The target is a glyoxalase from Planctomycetales, possibly a single domain of the protein. The site combines a helical stretch, the face of several strands and neighbouring loops, with both charged and hydrophobic side chains.

Target sequence: MTETNLRVADIRPFIGAKHFDTSRDFYVALGWRVTYDSGDLRVLELAGHRFYLQNYFNKEWCNNTMLHVAVDDVEAWYEHVTKAFADNALARVARISTRIKDEGYARVFHVWDPSGVLIHFAQFANS

The starting design is a helical minibinder of 76 residues: SEVLLKFFELINSNATLEELLEFIDNSSLSEEEKSLLRKFAKEAVFMSPYSKAFWARDYAGMDKEDALAGVAVYVQ

Modelled complex:
Amino acid sequence: MTETNLRVADIRPFIGAKHFDTSRDFYVALGWRVTYDSGDLRVLELAGHRFYLQNYFNKEWCNNTMLHVAVDDVEAWYEHVTKAFADNALARVARISTRIKDEGYARVFHVWDPSGVLIHFAQFANS
Amino acid sequence: SEVLLKFFELINSNATLEELLEFIDNSSLSEEEKSLLRKFAKEAVFMSPYSKAFWARDYAGMDKEDALAGVAVYVQ
């Protein structure tokens, strides 16, 4: 019997953008790269993980969307993101939390993208 | 922050705009912080139940400045 082929090449959420180019520039400044670019849709990649940046804005949708970025070294990431904010004047459109918090399961800091997407950068306690 | 936690809980309990504005006015927040929350309150009363709960849950435990950062992005 031949096994059914259920291989999945990728799973990509769609993420809205209040300002399509501002959101792209924000993610690029943090270290994502654009691997596909059109007037309505972009693919953004970080470490082999992808999402679609969509040229469409719904305020409630974006402000209820979260990303969870599990990292090996949350202090290094906090320093990296803080520097990117300073170097690219990102505080005009986005925010970074004031410190890393120990939430028990992980040490975490937060970043709000320009559209209100809440990004967690987390180092799991058991990692 | 206790003040912002109470504010988000009022929203999640479907407080009216007038009740939210009264809470803000009576708070110990700075005038700049109050101005920001007044802008937020005007939109927040029209949020879905799911969005109201999101703010009350995901912003619980945040320091005041971090919760206000989320509000600032929302109203910009």
């Amino acid at each position: 019997m031949t096994e059914t082929n259920l291989r999945v090449a990728d799973i990509r959420p769609f993420i809205g953008a209040k300002h399509f180019d501002t959101s792209r520039d924000f993610y690029v400044a943090l270290g994502w790269r654009v691997t596909y670019d059109s007037g309505d849709l972009r693919v953004l990649e970080l470490a082999g993980h992808r999402f679609y940046l969509q040229n469409y804005f719904n305020k409630e949708w974006c402000n209820n969307t979260m990303l969870h970025v599990a990292v090996d070294d949350v202090e290094a990431w906090y320093e990296h993101v803080t520097k990117a904010f300073a170097d690219n004047a990102l505080a005009r459109v986005a925010r970074i939390s004031t410190r890393i918090k120990d939430e028990g399961y992980a040490r975490v800091f937060h970043v709000w993208d320009p559209s209100g997407v809440l990004i967690h950068f987390a180092q799991f306690a058991n990692s | 922050s206790e003040v912002l936690l109470k504010f988000f809980e009022l929203i999640n309990s479907n407080a009216t705009l007038e009740e939210l504005l009264e809470f803000i006015d009576n708070s110990s927040l700075s005038e700049e912080e109050k101005s920001l929350l007044r802008k937020f309150a005007k939109e927040a009363v029209f949020m879905s139940p799911y969005s109201k709960a999101f703010w009350a849950r995901d912003y619980a435990g945040m320091d005041k400045e971090d919760a206000l950062a989320g509000v600032a992005v929302y109203v910009q």

All structures and effects on binding here are computed, and confirming them would take experiments. Each variant is compared with the parent, the best design so far. Residues belong to the binder unless marked as the target's.

## Variant 1

What does S48L/D66E/Y74Q do, across a loop and helix 5?

Prediction: Binding is greatly reduced, and no reliable pose emerges. In the parent, S48 hydrogen-bonds to target E60, D66 hydrogen-bonds to target T98, and Y74 rests against target K59 and N63. Leucine cannot supply serine's hydrogen bond, glutamate may overreach, and glutamine lacks the ring. Any of these could be responsible.

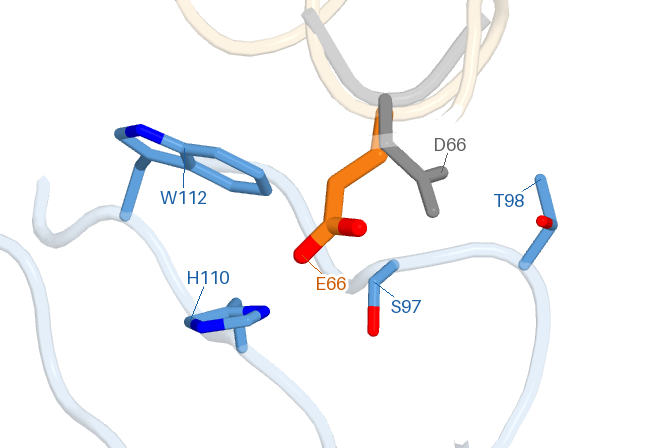
D66E, overlaid on the parent's pose near target S97, T98 and W112, with the old side chain gray, the new one orange and target residues blue. Dashes in these pictures mark polar contacts in a single prediction; some don't hold up in repeat predictions, and the text doesn't count them.

## Variant 2

How does A72E in helix 5 fare?

Prediction: This variant is expected to bind more tightly. Alanine only grazes target R95, whereas glutamate lies against it and forms a salt bridge. The added charge pairing probably explains the gain, and A72E enters the parent.

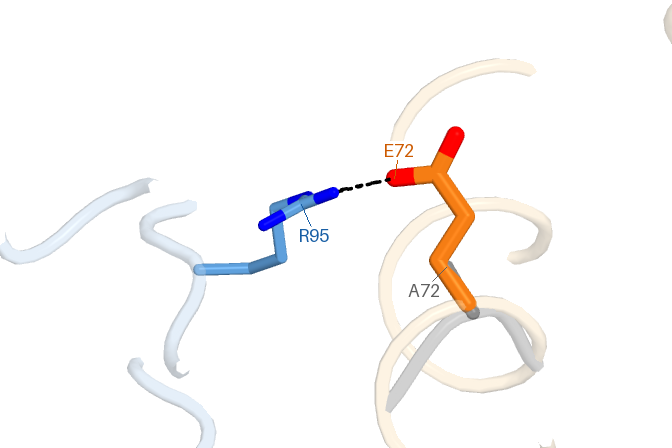
A72E beside target R95.

## Variant 3

What follows from K42S/G70A/V73I, in helices 3 and 5?

Prediction: Binding is essentially unchanged, so the parent stays. Position 42 has no lasting contact either way. A70 adds packing against target W112, and I73 meets target A94, R95 and W112 just as valine does. Q76 loses its packing on target V93, perhaps offsetting the new contact.

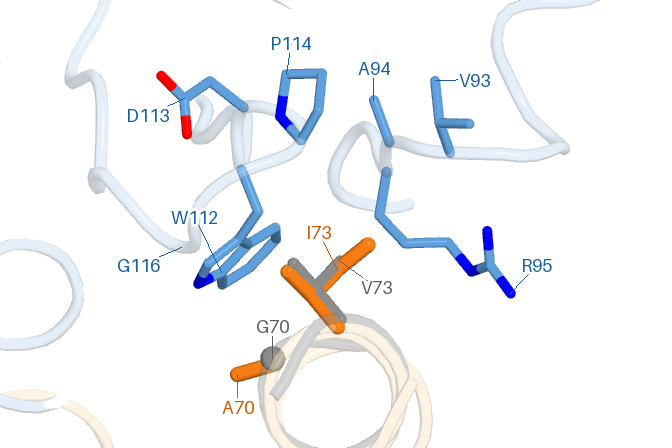
V73I and G70A near target A94, R95 and W112.

## Variant 4

What about Y50W/F54W in helix 4, together with terminal Q76R?

Prediction: The variant ranks worse and is dropped. Neither tryptophan finds a new partner: W50 still skims target N64, and W54 covers target N64 and M66. R76 trades contacts with target V93 for a hydrogen bond to the backbone of target R92, and brings positive charge near target R95. Repulsion is a plausible cause, though it is not tested separately.

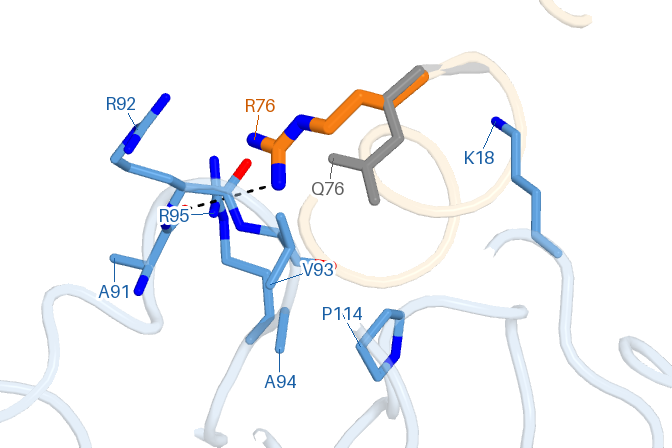
Q76R near target K18, R92, V93 and R95.

## Variant 5

How does S51T/D58R/D66E, in helices 4 and 5, compare?

Prediction: The effect is strongly negative, with no dependable pose. In the parent, S51 sits against target E60, D58 brushes target M66, and D66 engages target S97 and T98. D66E also appears in variant 1, suggesting that aspartate's short reach matters, but a branched threonine or bulky arginine could also disrupt the fit.

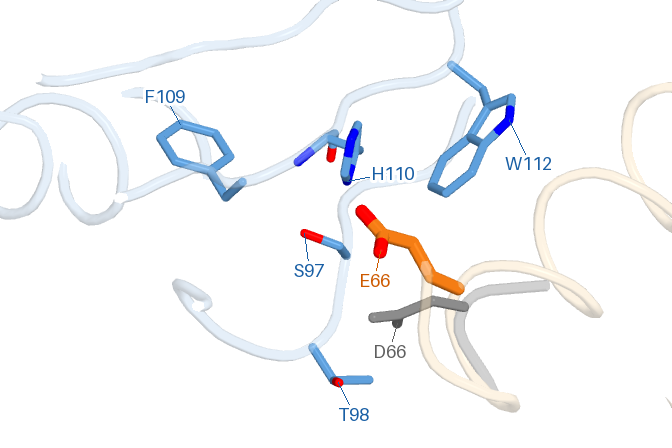
D66E, overlaid on the parent's pose near target S97, T98, H110 and W112.

## Variant 6

What happens with G61S in the loop after helix 4, plus A69S/V73I in helix 5?

Prediction: Binding is improved, and all three replacements are carried forward. Each keeps its partners: target K101 for the backbone at 61, target R95 and W112 for position 69, and those two plus target A94 for position 73. D63 gains a salt bridge to target K101, possibly through a shift in the loop. No single replacement can be credited from this comparison.

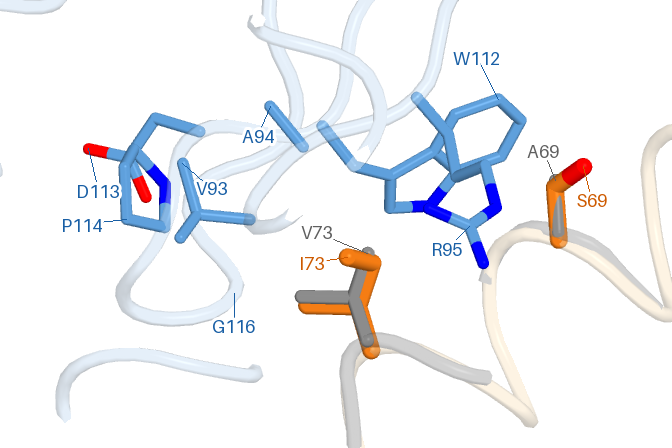
V73I and A69S near target A94, R95 and W112.

## Variant 7

What does W55Y in helix 4 do alone?

Prediction: Weaker binding is expected, and the parent is kept. Tryptophan has no persistent target contact, and tyrosine only just reaches target N63. These contacts do not explain the loss.

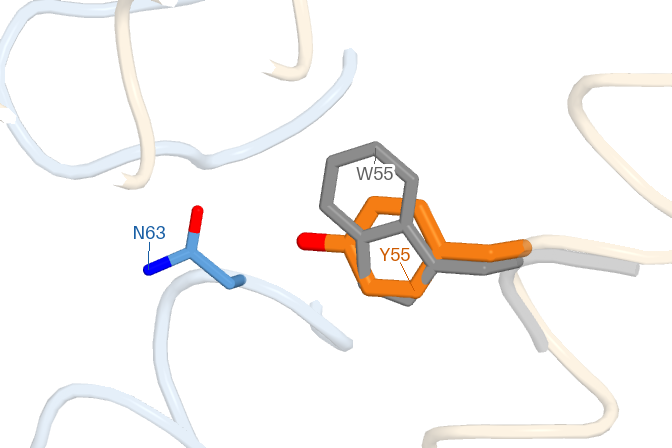
W55Y beside target N63.

## Variant 8

And G70A alone, in helix 5?

Prediction: It ranks worse and is set aside. The added methyl group turns a glancing contact with target W112 into packing, and S51 gains a hydrogen bond to target E60. However, Y50 leaves target N64, and D66 loses packing and a hydrogen bond at target T98. In this parent, the methyl may nudge the binder away from other contacts.

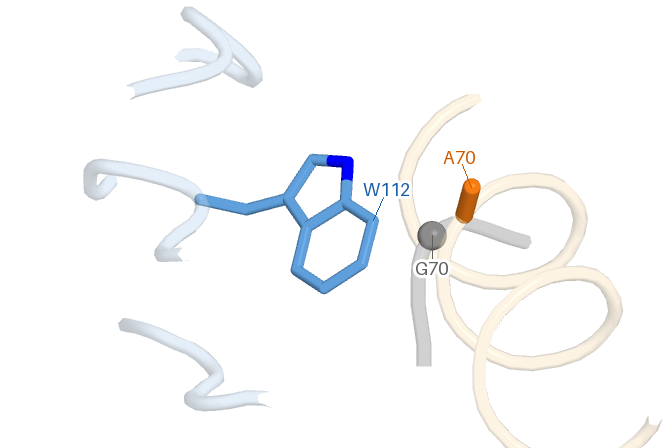
G70A beside target W112.

## Variant 9

How does L4M in helix 1 fare?

Prediction: The effect is neutral, and L4 stays. Neither hydrophobic side chain is in steady contact with the target, which fits the lack of change.

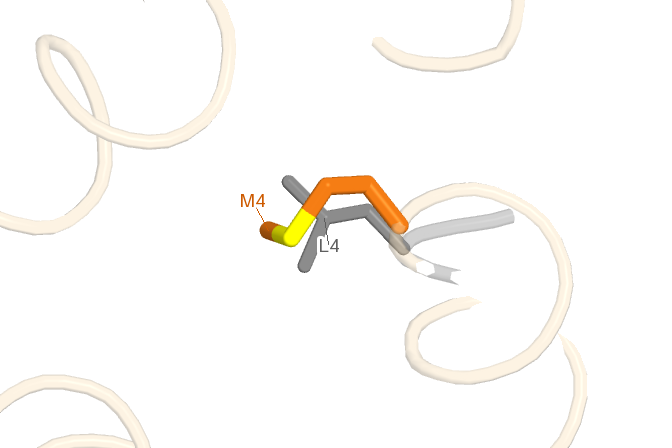
L4M, with no target residue close enough to show.

## Variant 10

What comes of M62D in the loop, with S69A/G70M in helix 5?

Prediction: Binding is sharply reduced, and the pose becomes uncertain. The parent's M62 lies against target H110 and W112, a ring surface poorly suited to a short, charged aspartate. Methionine at 70 may also crowd target W112, which glycine already grazes. S69A restores the starting residue beside target R95 and seems a less likely cause.

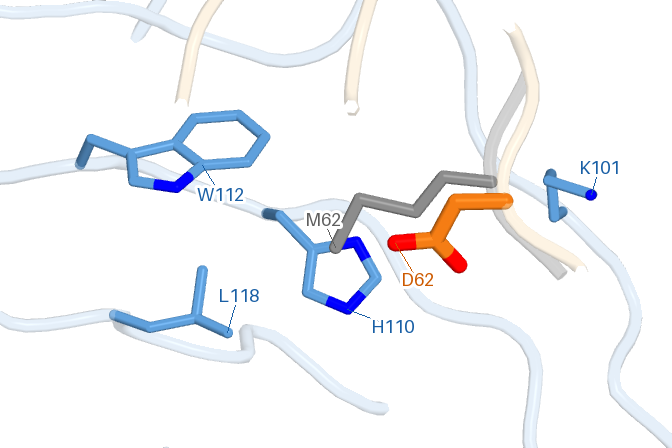
M62D, overlaid on the parent's pose near target H110, W112 and L118.

## Variant 11

What does W55Y/D58N do in helix 4?

Prediction: The pair is expected to enhance affinity and joins the parent. Y55 again just reaches target N63, while N58 packs against target M66, which aspartate only brushes. Variant 7 has the same parent and lacks only D58N, so that replacement makes the difference when Y55 is present. A neutral amide probably sits more comfortably than a carboxylate beside methionine.

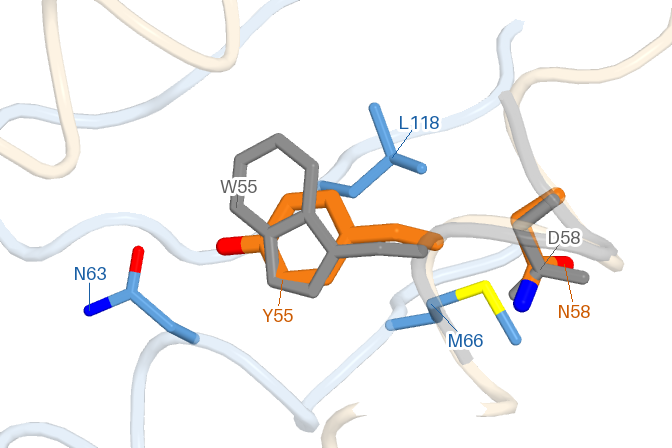
D58N and W55Y near target N63, M66 and L118.

## Variant 12

What is the effect of Y59G in helix 4?

Prediction: The variant is expected to bind far more weakly. Tyrosine both packs against and hydrogen-bonds to target W112, and glycine does neither. Packing also disappears between S51 and target E60, and between N58 and target M66. Y59 appears to anchor this helix, which glycine may also destabilize.

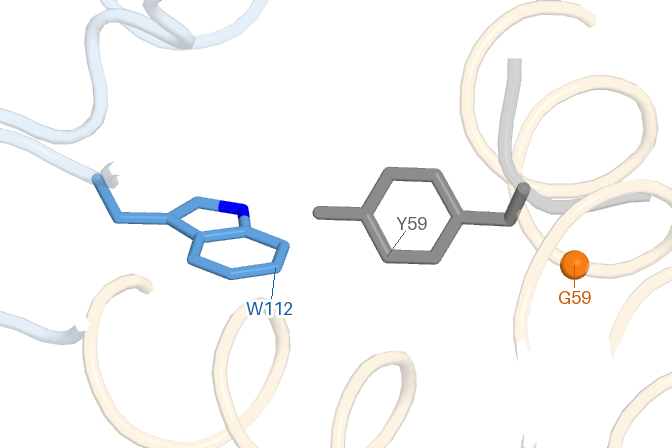
Y59G beside target W112.

## Variant 13

How does L4M/S69A/I73V, in helices 1 and 5, compare?

Prediction: It ranks level with the parent, which is retained. M4 makes no lasting contact. A69 keeps target R95 but loses target W112, V73 keeps isoleucine's partners, and Q76 regains packing on target V93. These small exchanges seem to matter little.

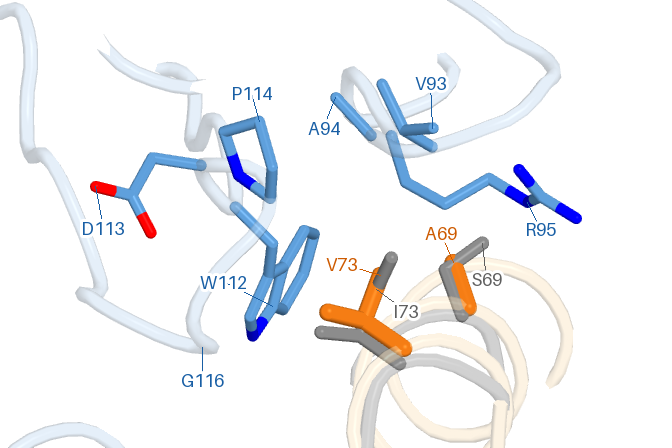
I73V and S69A near target V93, A94, R95 and W112.

## Variant 14

What about N58F/D63L/S69N, running from helix 4 into helix 5?

Prediction: The effect is heavily negative, leaving no trustworthy pose. Leucine cannot form D63's salt bridges with target R99 and K101. Phenylalanine may be too large for N58's place against target M66, as may asparagine for S69's place against target R95 and W112. Their contributions cannot be separated.

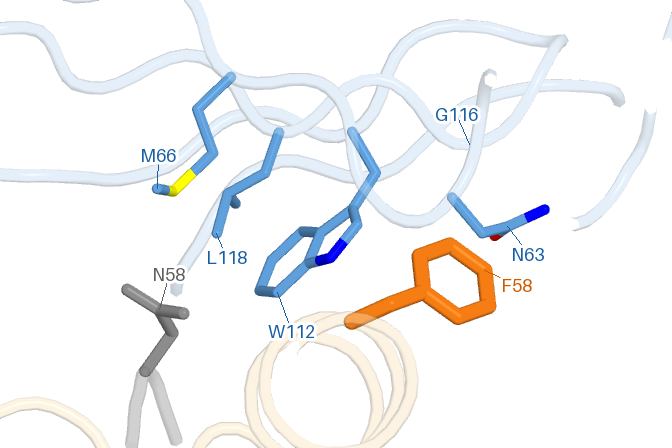
N58F, overlaid on the parent's pose near target M66, W112 and L118.

## Variant 15

What does S69A/I73V do without L4M?

Prediction: Binding is about the same, so S69 and I73 remain. A69 again packs only on target R95, and V73 still meets target A94, R95 and W112. Since undoing this pair costs little, G61S may account for the gain in variant 6, although the parent has changed since then.

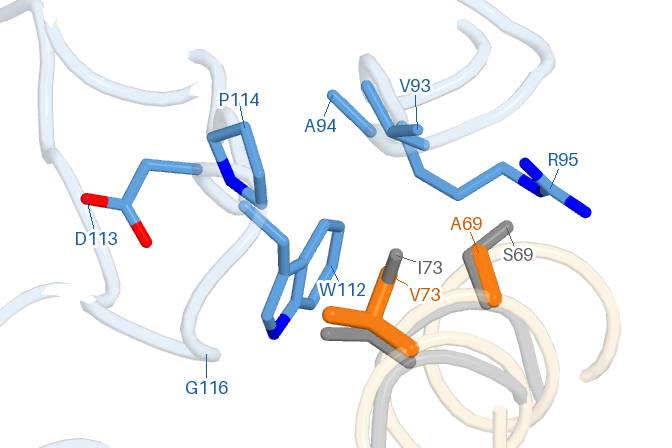
I73V and S69A beside target A94, R95 and W112.

## Variant 16

How does the loop replacement D63S fare?

Prediction: It is expected to reduce affinity and is not kept. Aspartate pairs with target R99 and K101, while neutral serine only skims target T98 and R99. New contacts from S51 to target E60 and from E72 to target R95 do not compensate, suggesting that this basic patch favors a negative charge.

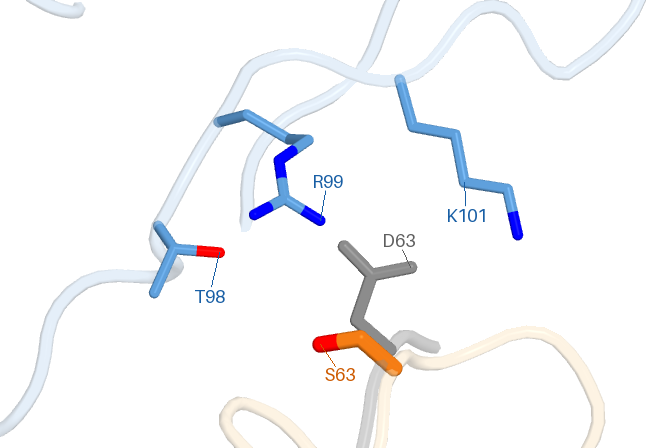
D63S near target T98, R99 and K101.

## Variant 17

What follows from S48N/S61R in the loops, with Y74W in helix 5?

Prediction: Binding is reduced, so the parent stands. N48 and W74 both add contact with target E60, as does S51. R61 keeps the backbone hydrogen bond to target K101 but packs against target E103, where serine makes a hydrogen bond. That lost bond may matter, but the contacts give no clear explanation.

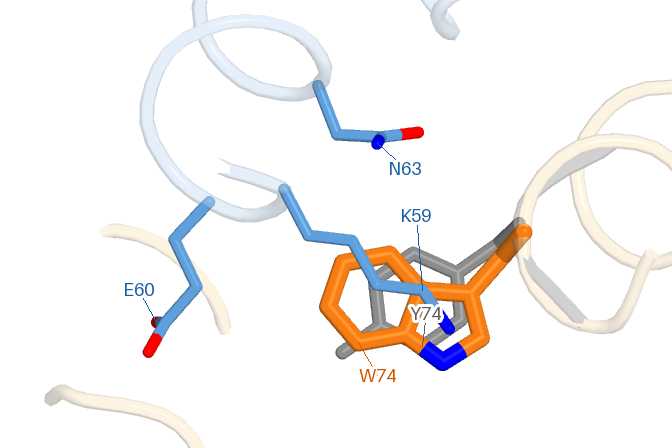
Y74W near target K59, E60 and N63.

## Variant 18

What does V3I/F46N/G70A do, across helices 1, 3 and 5?

Prediction: The variant ranks better and becomes the parent. Positions 3 and 46 have no steady target contact before or after, while A70 packs on target W112. N58 shifts from target M66 to target L118, Y59 also reaches target L118, and Q76 hydrogen-bonds to the backbone of target P114. Given variants 3 and 8, the value of G70A seems to depend on the surrounding sequence, and the other two replacements may act indirectly.

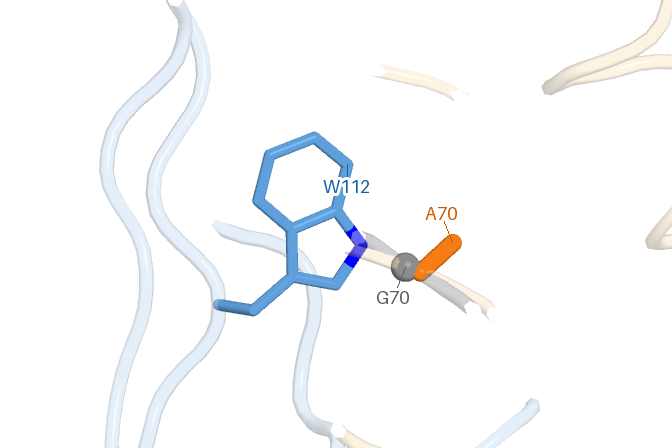
G70A next to target W112.

## Variant 19

How does F54Y/Y59E/E72S, in helices 4 and 5, compare?

Prediction: The effect is negative, and the variant is discarded. Y54 adds contact with target N63. E59 keeps a hydrogen bond to target W112 but loses tyrosine's packing there and on target L118, and S72 gives up the salt bridge to target R95. Y50 and N58 also lose packing. The missing ring and charge are likely causes, consistent with variants 12 and 2.

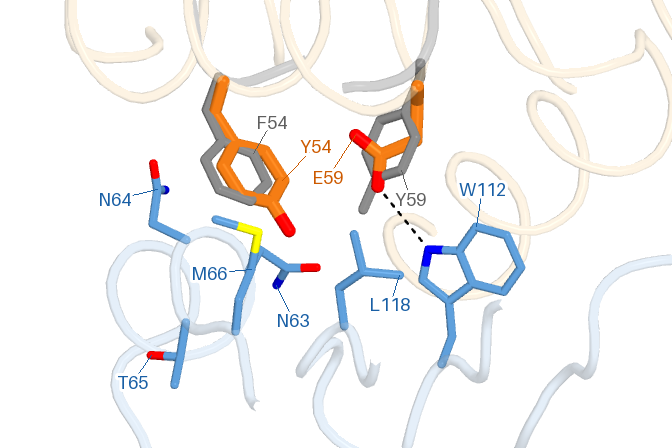
F54Y and Y59E near target N63, N64, M66, W112 and L118.

## What the target wants

The best design is variant 18, which carries V3I/F46N/W55Y/D58N/G61S/A69S/G70A/A72E/V73I. It has a confidently modelled interface and is predicted to bind far more tightly than the start.

Final sequence: SEILLKFFELINSNATLEELLEFIDNSSLSEEEKSLLRKFAKEAVNMSPYSKAFYARNYASMDKEDALSAVEIYVQ

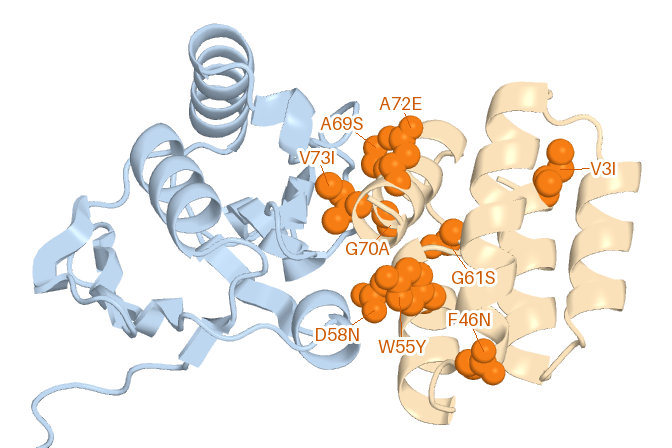
The final complex, with the target pale blue, the binder pale orange and side chains that differ from the start as orange spheres.

The predictions favor close packing around target W112: an aromatic Y59, a hydrophobic M62, serine or alanine at 69, and valine or isoleucine at 73. Alanine at 70 suits only some backgrounds. Beside target M66 and L118, they favor a neutral, modestly sized N58.

Around this core, they favor acidic residues facing basic ones, with E72 at target R95 and D63 at target R99. The modelled interface also pairs E43 with target K59 and uses S48, S51 and D66 to hydrogen-bond to target E60, N64 and T98, respectively. The rings of F54 and Y74 cover the target's helical stretch.

The clearest things to avoid are removing the ring at 59 and the charge at 63. Lengthening D66, charging position 62, adding bulk at 58 or 70, and placing a positive charge near target R95 also look unfavorable, though that evidence comes only from combined replacements.